Fitting a small helical binder to a YCII-related protein

The surface this binder starts on is a mostly helical stretch of a YCII-related domain-containing protein from an Actinomycetes bacterium. Aromatic and aliphatic side chains form an oily strip there, with glutamates at one end.

Target sequence: MSEQEPRSRCFLVYAVAPEGMSARDANELLNEYIGQSGRGLIVSHDHFIGKPHGGFAVFEVGSDDEEARLADPGPLDGWELTSRPLTFSLTATGFVAQADFTLRNYGGTSLADLEESEKPRKRFWWQKPQHRGD

The starting minibinder has 77 residues: DDDDEEEEEERLARFVRILRRIVEIMRDGGAPISETINFVGNGRVYLLENSSPSMYPKIFRAFQNMLLYVILLYLQQ

Modelled complex:
Amino acid sequence: MSEQEPRSRCFLVYAVAPEGMSARDANELLNEYIGQSGRGLIVSHDHFIGKPHGGFAVFEVGSDDEEARLADPGPLDGWELTSRPLTFSLTATGFVAQADFTLRNYGGTSLADLEESEKPRKRFWWQKPQHRGD
Amino acid sequence: DDDDEEEEEERLARFVRILRRIVEIMRDGGAPISETINFVGNGRVYLLENSSPSMYPKIFRAFQNMLLYVILLYLQQ
């Protein structure tokens, strides 16, 4: 029986303020959105320079409820608000899942298969040299 | 104990070999360099959470070298 570790995932939230909003007002509203509870752990955020005003935030969520709350605009009603999952993770549990997802996505393999292939093997005496031989 | 640290050094070396293989697969599969750099950074976090503090200098150096490897790999096209 394998243990299931909690899955966590970082999401990028990209937020664009309505036209006509001042940079100060937009930045204050984005900070208020980030400060609301229920979206997991805030990892990073920044504010755009220039127009359109707005910014981004990265949240590490640990549950479906926290993921769903990313779409709740809170104080950002009327903003263009989107979220996308990232490969980035802050926890060891998230990294193992990230590695496995990455291998499946880019290489059609798995972390278990890759780890198995890296186990020590008896070295054959004919093993070819692999130095640069230009 | 010195024996415990030697086992951790062997684990670090194996972990780095696996990460290099994953990085190569990511580049070959078309991952943008920013995703690959982010992945390497997450691997460092994983090791720090799972290693004794005495290993931290070796871990930081290994991942500096890994980041250089990523850059060189992507520059080769």
């Amino acid at each position: 029986m394998s243990e299931q570790e909690p899955r966590s995932r970082c999401f990028l939230v990209y937020a664009v303020a309505p036209e006509g909003m001042s940079a100060r007002d937009a930045n204050e509203l984005l900070n208020e959105y980030i400060g609301q509870s229920g979206r997991g752990l805030i990892v990073s955020h920044d504010h755009f320079i220039g127009k359109p005003h707005g910014g981004f935030a990265v949240f590490e969520v640990g549950s479906d409820d926290e993921e769903a709350r990313l779409a709740d605009p809170g104080p950002l009603d009327g903003w263009e608000l989107t979220s996308r999952p990232l490969t980035f993770s802050l926890t060891a549990t998230g990294f193992v899942a990230q590695a496995d997802f990455t291998l499946r996505n880019y290489g059609g393999t798995s972390l278990a298969d890759l780890e198995e292939s890296e186990k020590p093997r008896k070295r054959f005496w004919w093993q070819k040299p692999q130095h640069r031989g230009d | 104990d010195d024996d415990d640290e030697e086992e951790e050094e062997e684990r670090l070396a194996r972990f780095v070999r696996i990460l290099r293989r994953i990085v190569e697969i990511m580049r070959d599969g078309g991952a943008p360099i920013s995703e690959t750099i982010n992945f390497v950074g997450n691997g460092r976090v994983y090791l720090l959470e799972n290693s004794s503090p005495s290993m931290y200098p070796k871990i930081f150096r290994a991942f500096q070298n890994m980041l250089l490897y990523v850059i060189l790999l992507y520059l080769q096209q």

Every structure and outcome here is a computed prediction, not a measurement.

On the binder's first helix, F15 and L19 rest against target F95, while I22, I25 and M26 cover the area around target T102, L103 and Y106. On its second helix, F39, N42 and Y46 also gather around target F95. Each design below makes replacements in the binder, starting from the best design so far.

The first design combines P32N and F39K. P32, in a loop, only grazes target Y106, while F39 lies against target F95, Q98 and A99. The pair is expected to reduce affinity and is dropped. No reliable pose emerges. Putting a charged lysine on a largely nonpolar patch is a likely cost, though losing the loop's rigid proline may also matter.

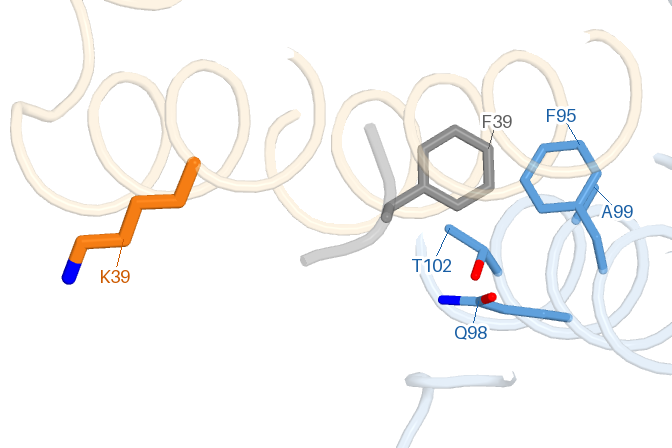
F39K, overlaid on the earlier pose near target F95, Q98, A99 and T102, with the old side chain gray, the new one orange and target residues blue. The close-ups each come from a single predicted structure, whose polar contacts are dashed; the text follows the consensus of the predictions, so the two can differ.

Next come I18Q and G43M. I18 leans on target E115 and E118, and G43, in the second helix, just brushes target F95. This design scores below the start, and its placement is uncertain. Glutamine may pack less well than isoleucine, or methionine may crowd a space that suits glycine.

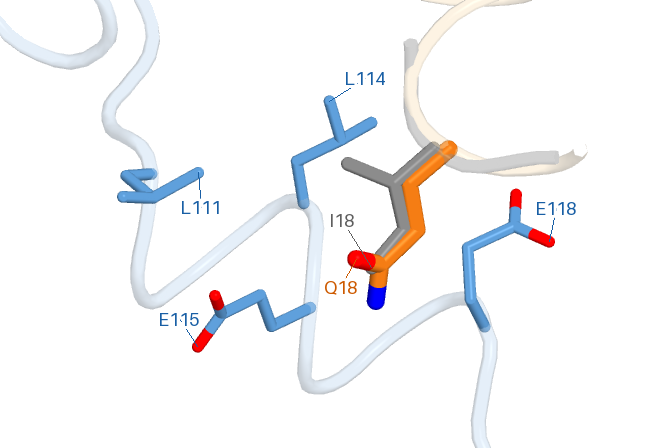
I18Q, overlaid on the earlier pose beside target L111, L114, E115 and E118.

G41D and R44A change two second-helix residues that have no lasting contact with the target. Together they are expected to enhance affinity, and both are carried forward. Neither new side chain settles against the target, although binder M26 gains contact with target Y106. The contacts do not readily explain the gain; replacing a flexible glycine may steady the helix.

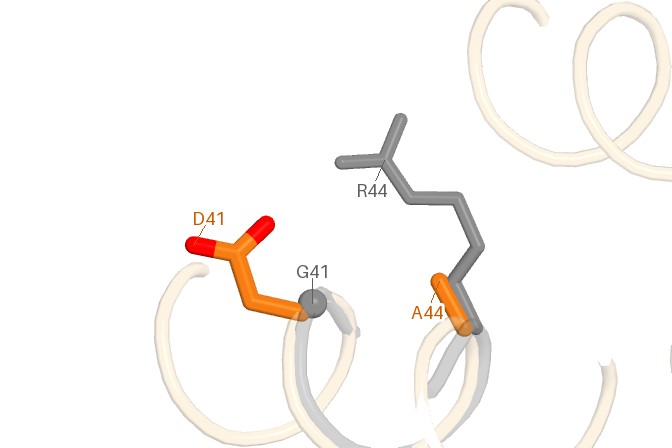
G41D and R44A, with the old binder overlaid on the new pose.

I22M and N38H follow. I22 sits against target L103, and N38, in the second helix, only just reaches target Q98. The result scores far below the best design so far, with no dependable pose. The longer, more flexible methionine may fit the hydrophobic patch poorly, but the bulkier histidine could share the blame.

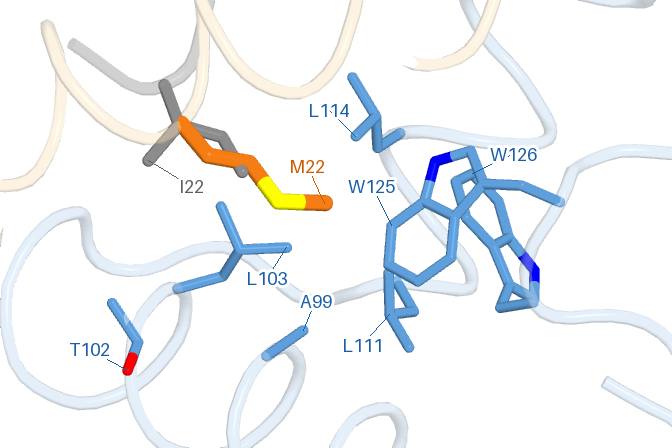
I22M among target A99, T102, L103, L111, L114, W125 and W126.

F60Y adds a hydroxyl to a third-helix ring that has no consistent target contact. Predicted affinity is essentially unchanged, so F60 stays. The tyrosine finds no partner either, which probably explains the indifference in this pose.

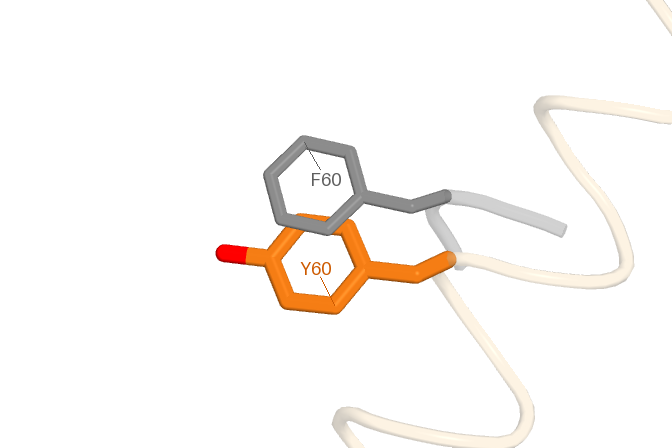
F60Y on the binder.

I25V and M26I alter neighbors on the first helix. I25 touches target L103 and Y106, and M26 touches target T102 and Y106. These replacements are expected to reduce affinity sharply, and the binder cannot be placed with confidence. Both new residues are hydrophobic, but each has a shorter reach than the one it replaces, so one or both may leave a gap.

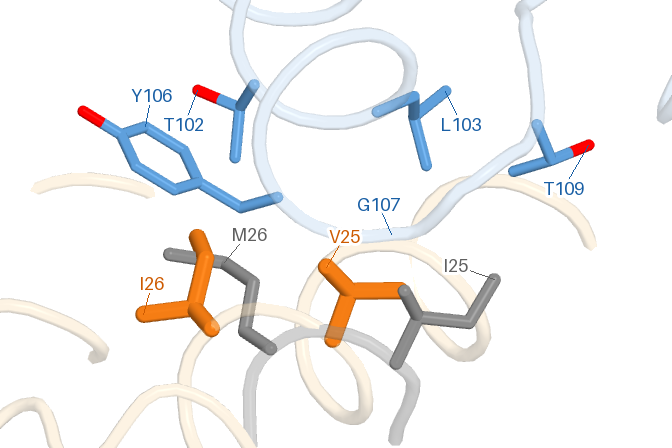
I25V and M26I near target T102, L103, Y106, G107 and T109.

I18D puts aspartate in place of the isoleucine lying against target E115 and E118. It scores below the best design so far and yields no trustworthy pose. A plausible reading is that it gives up packing and brings a negative charge toward the glutamates, with nothing in this design to compensate.

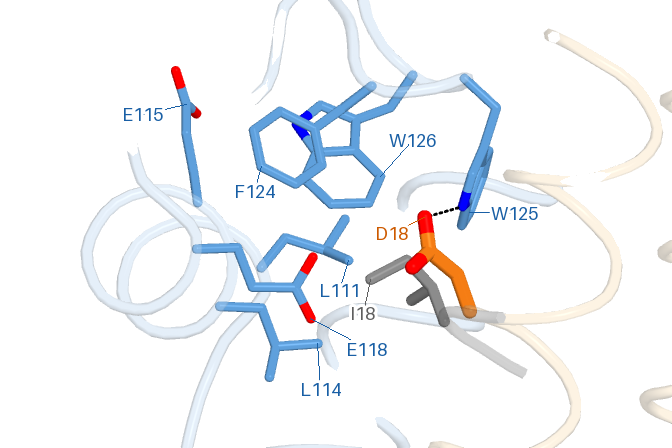
I18D with target L111, L114, E115, E118, F124, W125 and W126.

R11E and R14Q remove positive charges from the first helix. R11 is near target R123 and touches target P129, while R14 lies against target R121. The design scores about level with the best design so far and is not kept. Binder E11 forms a salt bridge with target K128, binder E10 forms one with target K122, and binder Q14 meets target F124. Binder I18 trades target E115 for F124 and W126. Packing is also lost at target L103 and Q98, which may cancel the benefit of better matched charges.

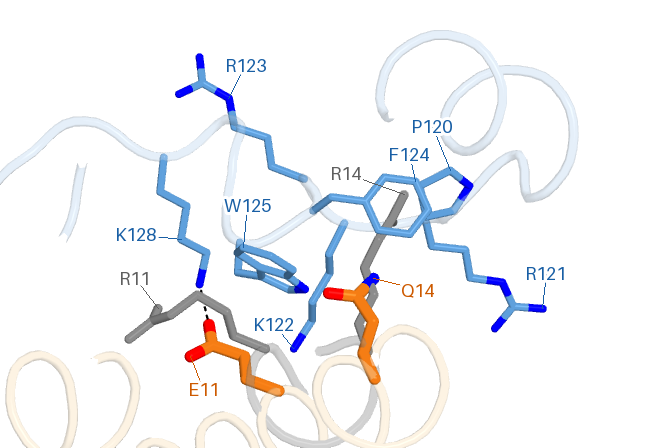
R11E and R14Q beside target P120, R121, K122, R123, F124, W125 and K128.

In the design with L19Q and G30R, the outgoing leucine rests on target F95 and the loop glycine skims target Y106. The combination is expected to reduce affinity. With no clear pose, the cause is uncertain: glutamine is a more polar partner for an aromatic ring, and arginine may restrict a loop that relies on glycine's flexibility.

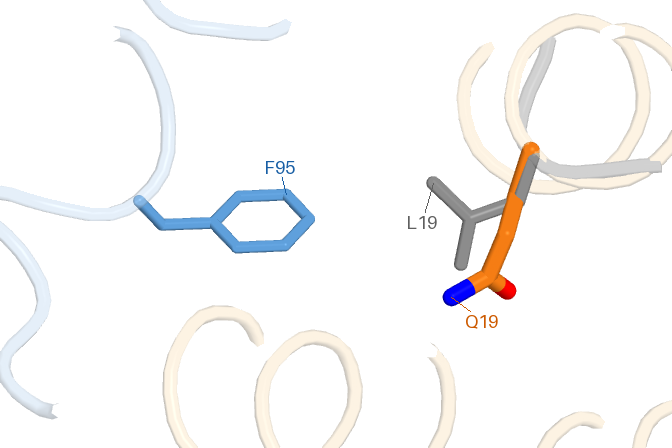
L19Q, overlaid on the earlier pose next to target F95.

I18L changes only the branching of the side chain that meets target E115 and E118. Predicted affinity holds steady, and isoleucine is retained. The leucine touches target L114 and E115, while binder M26 loses its packing against target Y106, as binder N42 does against target Q98. Position 18 seems to accept either shape.

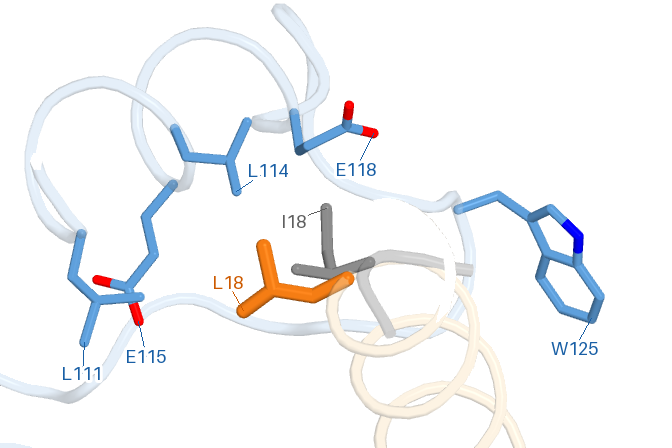
I18L near target L111, L114, E115, E118 and W125.

F15A and N42L both involve partners of target F95. F15 also touches target W125, and N42 both touches and hydrogen bonds to target Q98. This design scores below the best design so far, without a convincing pose. Leucine's side chain cannot make that hydrogen bond, and alanine offers much less surface than phenylalanine, but their effects cannot be separated here.

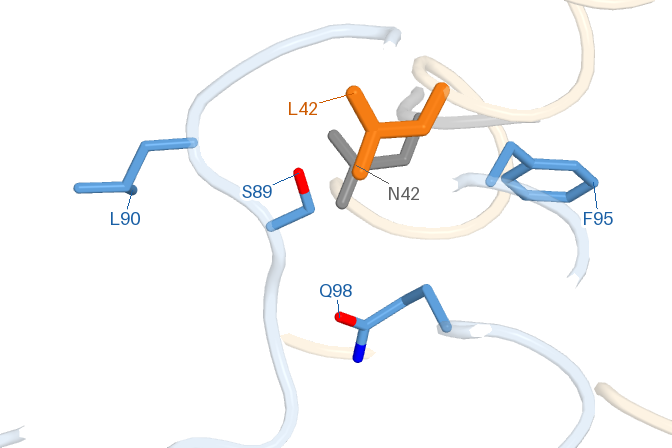
N42L beside target S89, L90, F95 and Q98.

F63H replaces a third-helix phenylalanine that makes no persistent contact with the target. It is expected to enhance affinity greatly, and it joins G41D and R44A in the best design so far. The pose shifts, and H63 lies against target Y14 and hydrogen bonds to it. Binder D41 now forms a salt bridge with target R84, and binder V45 meets target L12. These target residues all belong to strands. Histidine offers both a flat ring and hydrogen bonding nitrogens, which suits a tyrosine partner and may favor a pose that engages the sheet.

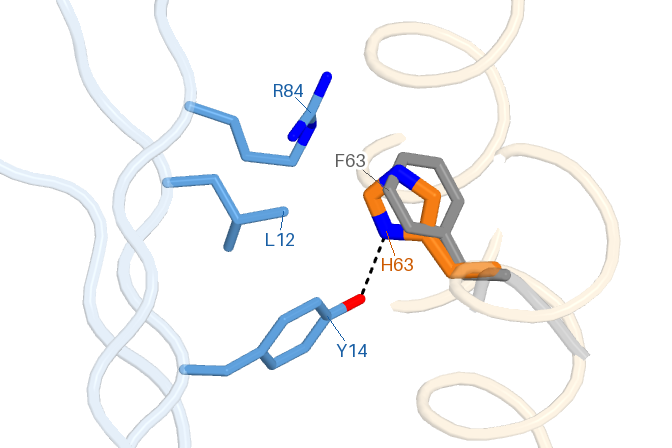
F63H near target L12, Y14 and R84, with the old binder overlaid on the new pose.

A44T and S52A come next. A44 has only glancing contact with target Y14, and S52 sits in a loop with no regular target partner. The design scores far below the best design so far. Neither new residue holds onto the target, but the pose moves. Binder N38 gains target F88, while binder D41 loses its salt bridge to target R84 and binder M26 leaves target Y106. The effect looks indirect, perhaps because branched threonine suits a helix less well or because serine helps shape the loop.

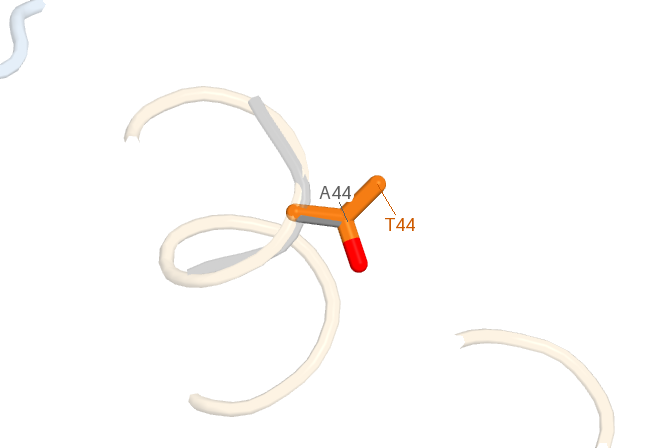
A44T, with the old binder overlaid on the new pose.

F15V is paired with a return to F60Y. F15 touches target F95, and F60 now nestles among target Y14, V16, F48 and P52. This design scores above the best design so far, and both replacements are kept. Y60 has the same partners as F60, while V15 has no stable target contact. The contacts leave the gain unexplained, and neither replacement can take sole credit, since F60Y was tried alone only before its ring engaged the target.

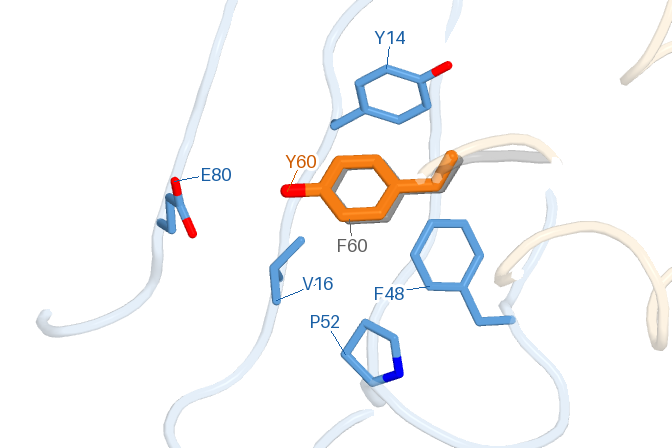
F60Y among target Y14, V16, F48, P52 and E80.

I18D also returns, this time with R21K. Both outgoing residues touch target L114, and I18 also touches target E115. Predicted affinity is about the same, so neither is adopted. D18 sits near the like charge of target E118, but it hydrogen bonds to target W125 and lies against both W125 and W126. K21 forms a salt bridge with target E118, and binder V15, L19 and Y46 also engage target W125. These additions may offset the cost that aspartate carried in the earlier background.

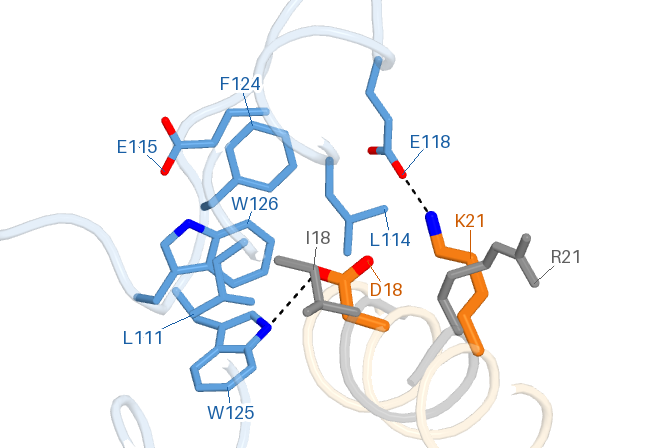
I18D and R21K with target L111, L114, E115, E118, F124, W125 and W126.

R17K and V45A affect different helices. R17 makes a salt bridge with target E118, and V45 fits against target L12 and L86. The pair is expected to reduce affinity substantially and is discarded. In a shifted pose, K17 only grazes target E118 and A45 only grazes target A92. Binder D41 parts from target R84, and binder L48 from target F56. Lysine may not reproduce arginine's reach, and alanine may be too small to brace the helix against the target; either could be responsible.

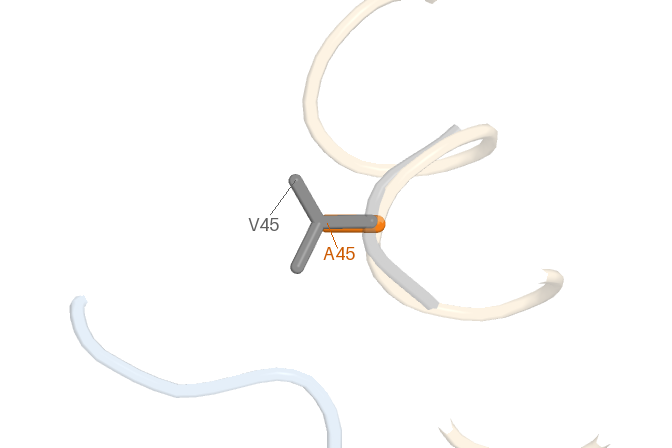
V45A, with the old binder overlaid on the new pose.

The best design overall carries F15V, G41D, R44A, F60Y and F63H. It scores far above the start, and its interface is predicted with confidence.

Final sequence: DDDDEEEEEERLARVVRILRRIVEIMRDGGAPISETINFVDNGAVYLLENSSPSMYPKIYRAHQNMLLYVILLYLQQ

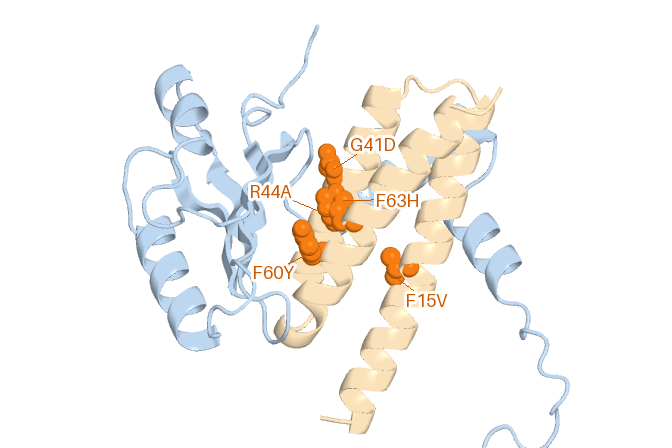
The whole final complex, with the target pale blue, the binder pale orange and side chains that differ from the start as orange spheres.

The predictions favor a binder that covers both the target's helical strip and its neighboring strands. On the strip, that means substantial hydrophobic side chains: binder L19, F39 and Y46 around target F95, and binder I22, I25 and M26 around target L103 and Y106. Polar links accompany them, from binder E35 to target Y106, binder N42 to target Q98 and binder R17 to target E118.

On the strands, the clearest preference is for histidine at binder position 63, facing target Y14. The favored pose also uses an acidic residue at 41 against target R84, valine at 45 against target L12 and L86, and aromatic rings at 56 and 60 around target F48.

The predictions argue against polar or shorter replacements in the central hydrophobic patch, though that evidence comes from paired changes, and binder position 15 can spare its ring. They also disfavor an uncompensated negative charge at binder position 18, and changes, however conservative they look, that pull binder D41 away from target R84.